Replacements in a nanobody against a winged helix-turn-helix protein

A phenylalanine on a beta strand, with leucines for neighbors and glutamates nearby, gives this binding site its character. The target is a winged helix-turn-helix domain-containing protein from Bacteroidota, possibly just one domain of it, and the binder is a nanobody. None of the binders here has been made or tested: structures and binding effects alike are predictions.

Target sequence: MELEKLKTVASTITVILEEEGIMSLDELRDMVNLPEKDVLLALDWLHGKERVELLPAENIMLVFNLLAEQHFIQNSHM

Starting nanobody: DVQLVESGGGLVQPGGSLRLSCAASESGQSRYYTAWYRQGPGEQRELVAVIQNETIIWYADSVKGRFTISRDNAKNMVYLLMSNLRPEDTAVYYCNRNEGEPWGQGTQVTVSS

Residues are numbered sequentially along each chain, not by an antibody scheme. Each variant puts one replacement into the incumbent, the best design so far, and is compared with it.

Is I56Q, in the binder's CDR2 loop, likely to harm binding?

Prediction: No, it is likely beneficial. Isoleucine and glutamine both rest against the target's Gly21 and Ile22, but a nearby binder residue, Gln52, gains a hydrogen bond to the backbone of target Leu67. The benefit may therefore be indirect, with the more polar, flexible side chain letting the loop settle differently. This variant becomes the incumbent.

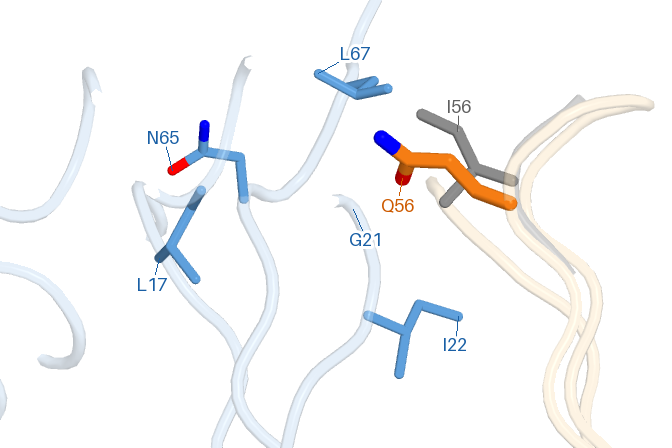
I56Q beside target Gly21, Ile22 and Leu67, with the old side chain in gray, the new one in orange and target residues in blue. Here and below, any dashes link polar atoms that lie close in one sampled model; the text goes by what most predictions agree on, which may be fewer bonds.

Before I order I57F, the next position along CDR2, does it hurt binding?

Prediction: Yes, binding is expected to suffer. Neither side chain does more than graze target Ile22, and the binder's Gln56 loses its own contact with that residue. The bulkier ring seems to disturb its neighbor while adding nothing itself. Ile57 stays.

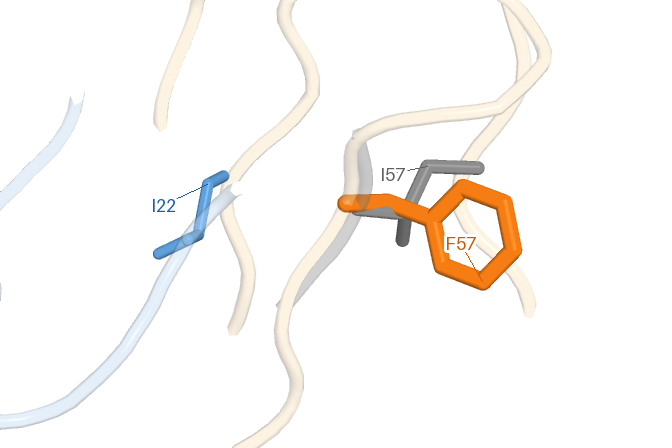
I57F next to target Ile22.

Would Y33G, in CDR1, strengthen the binder's grip?

Prediction: No, it greatly weakens the modelled grip. The binder's Tyr33 lies against target Glu53, Leu55, Phe64 and Leu66 and hydrogen-bonds to Glu53. Glycine, with no side chain, makes no lasting contact, and the nanobody docks in a different way. Tyrosine probably anchors the interface by serving a hydrophobic patch and its polar edge at once, and it is retained.

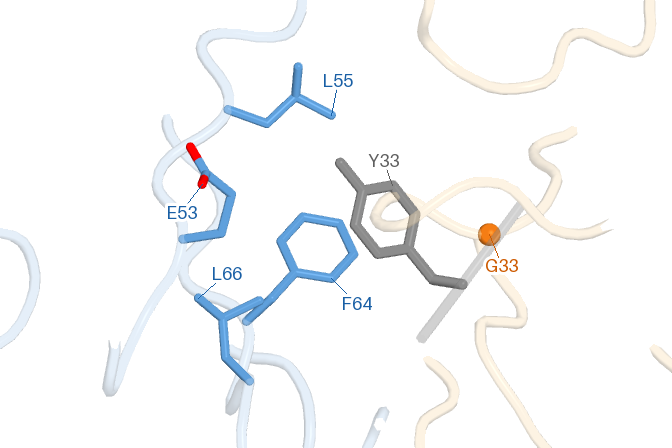
Y33G with target Glu53, Leu55, Phe64 and Leu66.

Y32D, also in CDR1: keep or toss?

Prediction: Toss; computed binding worsens. The binder's Tyr32 hydrogen-bonds to target Glu50 and covers Leu66, Leu67 and Ala68, whereas aspartate holds on to nothing. The nanobody shifts, its Tyr33 loses target Leu66 and its Gln52 loses Leu67. New contacts from binder Arg31 to target Leu66 and binder Trp58 to target Ile60 do not compensate. A short acidic side chain is plausibly a poor match for nonpolar surface beside a glutamate.

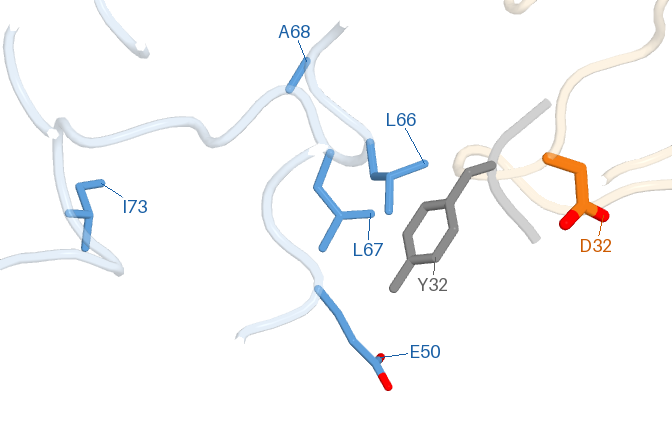
Y32D near target Glu50, Leu66, Leu67 and Ala68.

Is the Y33N variant a stronger binder?

Prediction: No, it is expected to be far weaker. Asparagine touches only target Phe64, giving up Glu53, Leu55 and Leu66. The binder moves, and its Tyr32 and Gln52 lose their hydrogen bonds to target Glu50 and Leu67, respectively. Asparagine can form hydrogen bonds, but it apparently lacks the reach and breadth needed here. The incumbent stands.

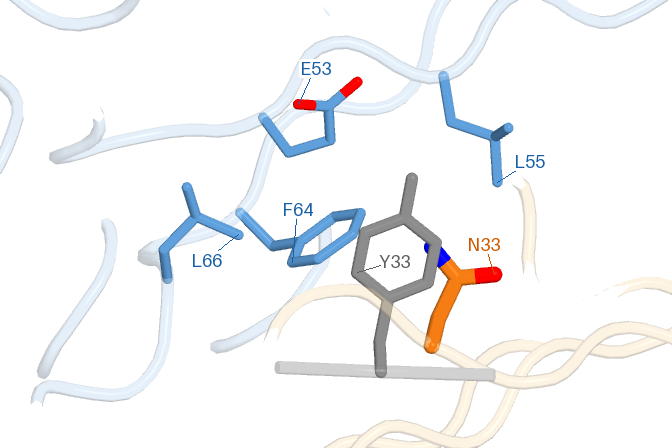
Y33N among target Glu53, Leu55, Phe64 and Leu66.

What is the verdict on V50I, in CDR2: a help, a hindrance or neither?

Prediction: A help to computed binding. Valine meets only target Ile22, while isoleucine keeps that contact and also reaches Leu55 and Phe64. One extra carbon probably fills spare room among these hydrophobic side chains, without changing the residue's branched, nonpolar character. The incumbent now carries both I56Q and V50I.

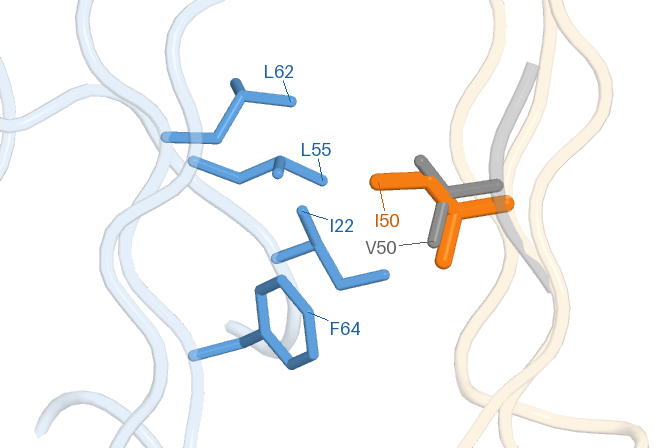
V50I with target Ile22, Leu55, Leu62 and Phe64.

Is W58V, further along CDR2, likely to be harmful?

Prediction: Yes, likely very harmful. The binder's Trp58 spreads across target Ile22, Ala57 and Leu62. Valine retains only Ile22, and the nanobody adopts another orientation. Both residues are hydrophobic, so what is missing is probably the broad surface that bridges all three partners. The replacement is dropped.

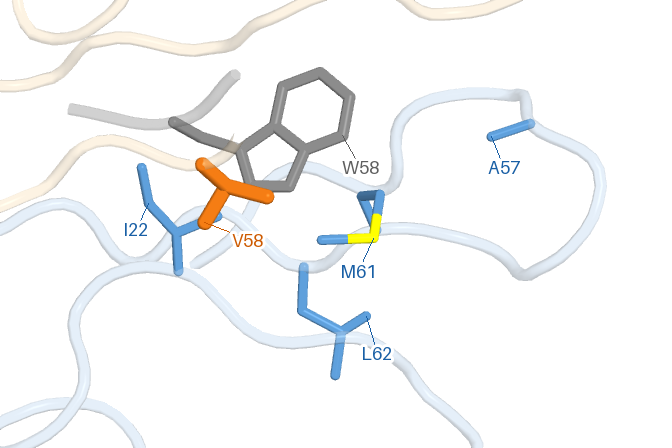
W58V beside target Ile22, Ala57 and Leu62.

If Y33R goes on the order sheet, will binding be hurt?

Prediction: Yes, modelled binding suffers badly. Arginine forms a salt bridge with target Glu53 and still touches Leu55, but leaves Phe64 and Leu66. As the binder shifts, its Tyr32 also lets go of target Glu50, Leu66 and Ala68. Pairing with the glutamate's charge seems no substitute for a ring on the hydrophobic patch, so Tyr33 remains.

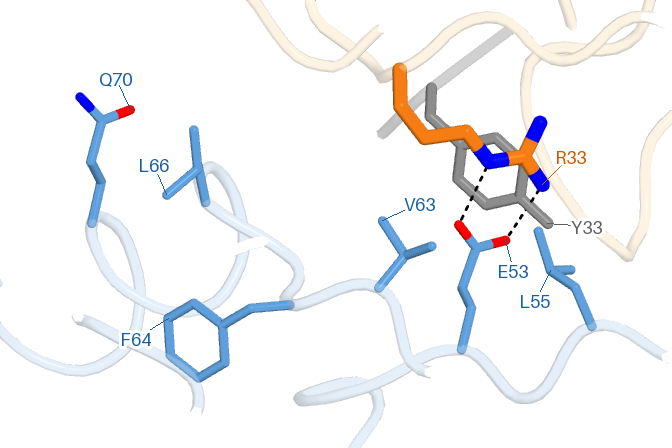
Y33R near target Glu53, Leu55, Phe64 and Leu66.

Would N98A, in CDR3, tighten the hold on the target?

Prediction: No, it is expected to loosen it. The binder's Asn98 only brushes target Leu55, and alanine has no consistent partner. Elsewhere, binder Gln52 picks up target Phe64 but loses its hydrogen bond to the Leu67 backbone, and binder Asp61 comes close to the like-charged target Glu58. So faint a direct contact hardly explains the loss; asparagine may instead support the surrounding loops. Asn98 is kept.

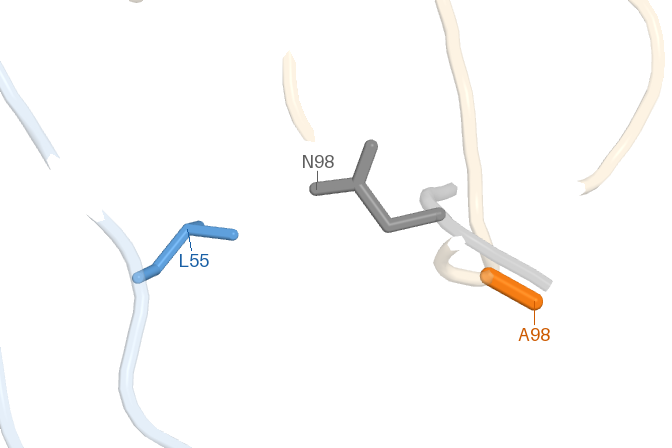
N98A next to target Leu55.

W58Y: keep or toss, as far as binding goes?

Prediction: Either, since computed binding is about the same. Tyrosine reaches the same target residues as tryptophan, Ile22, Ala57 and Leu62, although the binder's Tyr33 loses contact with target Leu55. Set beside the valine result, this suggests that a large aromatic face matters more than tryptophan in particular. With no gain, the incumbent keeps Trp58.

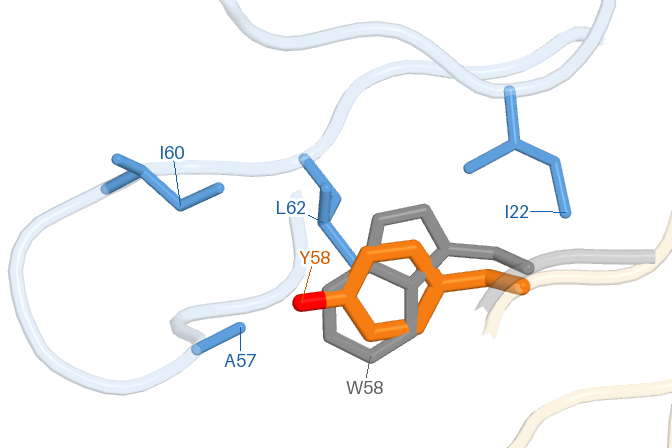
W58Y with target Ile22, Ala57, Ile60 and Leu62.

Does G28I, in CDR1, make a stronger binder?

Prediction: No, the modelled binder is weaker. Neither residue makes sustained contact with the target, yet the nanobody shifts and its Gln52 gains a contact with target Phe64. The contacts do not account for the decline. Glycine allows backbone shapes that other residues resist, and the loop may rely on that freedom. The incumbent is unchanged.

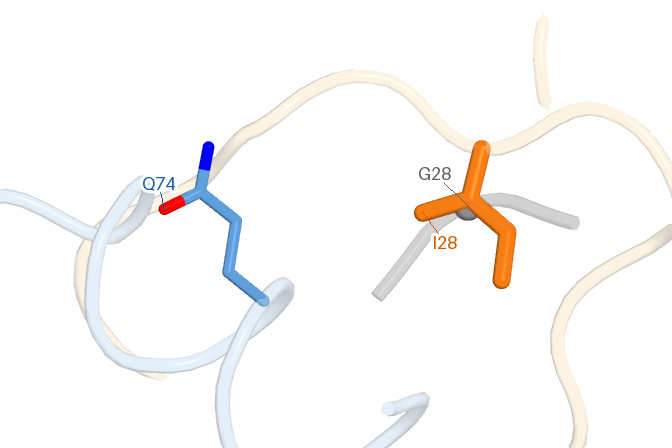
G28I and target Gln74.

Is Y33L a help, a hindrance or neither?

Prediction: A severe hindrance to expected binding. Leucine keeps target Leu55 and Phe64 but loses Leu66 and Glu53, hydrogen bond included. The binder slides, and its Tyr32 parts from target Glu50, Leu66 and Leu67. Fresh contacts, such as binder Ile50 with target Leu62, fail to make up the difference. Hydrophobicity alone appears insufficient at this position, and the variant is set aside.

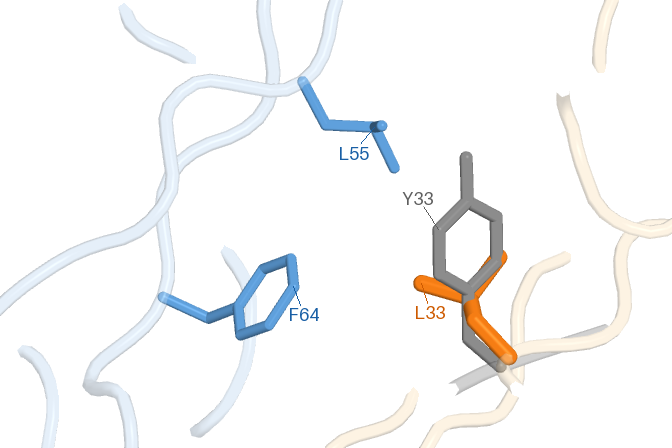
Y33L with target Leu55 and Phe64, the old binder superimposed on the new pose.

Is Y33H likely to damage binding?

Prediction: Yes, the likely damage is large. Histidine touches just target Phe64 and makes no hydrogen bond to Glu53. The binder's Tyr32 loses target Glu50, Leu67 and Ala68, and binder Asp61 approaches the similarly charged target Glu58. Though aromatic, histidine is shorter and more polar than tyrosine and probably cannot span the patch. It is not adopted.

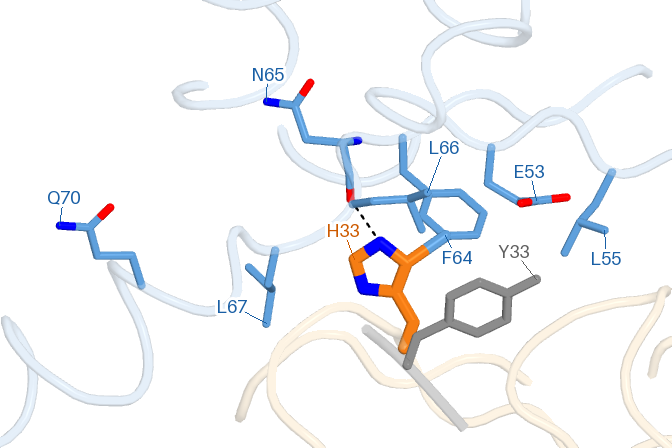
Y33H among target Glu53, Leu55, Phe64 and Leu66.

Before G28D is ordered, should I expect it to hurt binding?

Prediction: Yes, computed binding falls. Like glycine, aspartate finds no stable partner on the target, so the contacts offer no explanation. That both a nonpolar and an acidic replacement fare worse is consistent with CDR1 needing glycine's flexibility or small size. Gly28 stays in place.

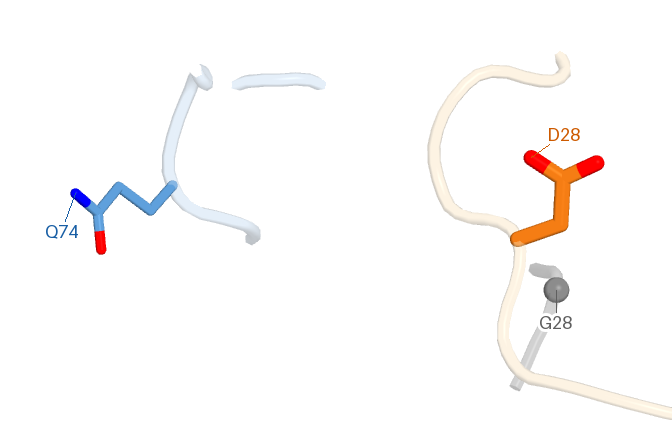
G28D and target Gln74.

Would Y32H give the binder a firmer grip?

Prediction: No, the expected grip is weaker. Histidine keeps target Leu67 but loses Leu66, Ala68 and the hydrogen bond to Glu50. Near target Glu58, one like-charge encounter gives way to another: binder Glu46 moves off, while binder Asp61 moves in and adds a backbone hydrogen bond. As with aspartate, the smaller residue seems unable to cover the target's loop and reach Glu50. Tyr32 is retained.

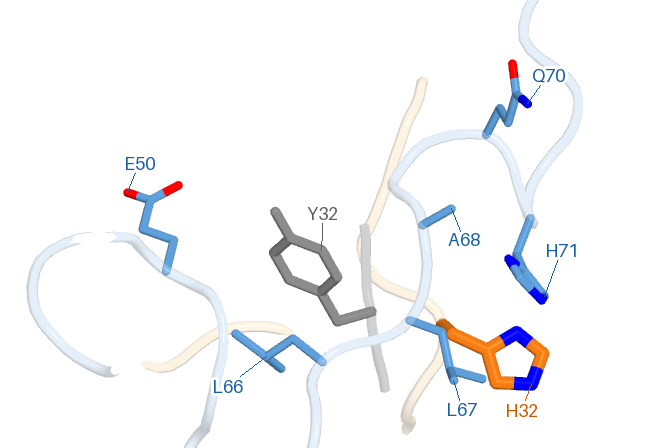
Y32H near target Glu50, Leu66, Leu67 and Ala68.

Keep or toss Y33P?

Prediction: Toss; modelled binding is much worse. Of tyrosine's four target partners, proline holds only Phe64. The nanobody shifts and its Tyr32 loses target Glu50, Leu67 and Ala68, although its Arg31 gains hydrogen bonds to the backbone of target Glu50 and Leu67. Proline's compact ring has no hydroxyl to offer and restricts the backbone, both plausible costs here.

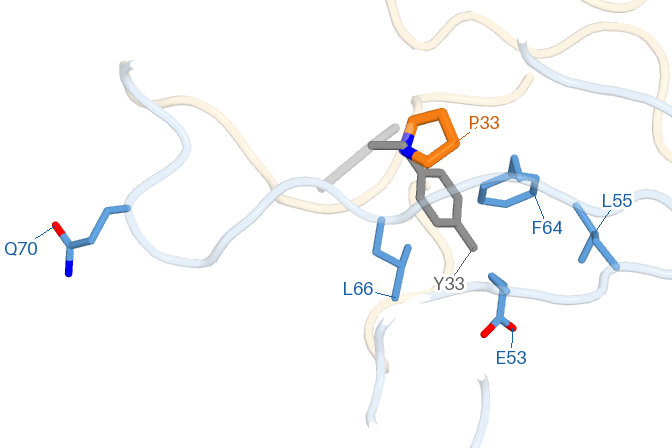
Y33P with target Glu53, Leu55, Phe64 and Leu66.

The best design overall carries I56Q and V50I. It is predicted to bind better than the starting nanobody, and its interface is modelled with confidence.

Final nanobody: DVQLVESGGGLVQPGGSLRLSCAASESGQSRYYTAWYRQGPGEQRELVAIIQNETQIWYADSVKGRFTISRDNAKNMVYLLMSNLRPEDTAVYYCNRNEGEPWGQGTQVTVSS

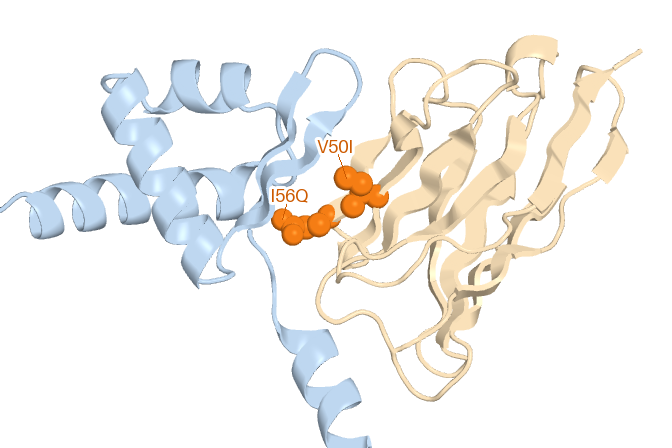
The whole final complex, with the target in pale blue, the binder in pale orange and the side chains that differ from the start as orange spheres.

What does this target want from a binder?

The predictions favor broad coverage of its hydrophobic surface, with hydrogen bonds around the rim. Binder position 33 is best served by tyrosine, which covers target Leu55, Phe64 and Leu66 while bonding to Glu53; all six alternatives fare far worse. Position 32 also favors tyrosine, linking the target's Leu66 to Ala68 stretch with Glu50. Position 58 calls for a large aromatic residue, tryptophan or tyrosine, across target Ile22, Ala57 and Leu62. At position 50, isoleucine is preferred to valine for reaching target Leu55 and Phe64, and at position 56, glutamine is preferred to isoleucine, perhaps indirectly.

In the final model, binder Gln52 hydrogen-bonds to the backbone of target Asn65 and Leu67, binder Leu47 rests on target Leu55 and Ala57, and binder Arg31 forms a salt bridge with target Glu50. No variant replaces these three, so their individual worth is unknown.

The predictions argue against shrinking either CDR1 tyrosine, trading the ring at 33 for a charge, or putting a small side chain at 58. They also favor leaving the binder's Gly28, Ile57 and Asn98 alone: these have little or no contact with the target, yet every replacement tried there lowers expected binding.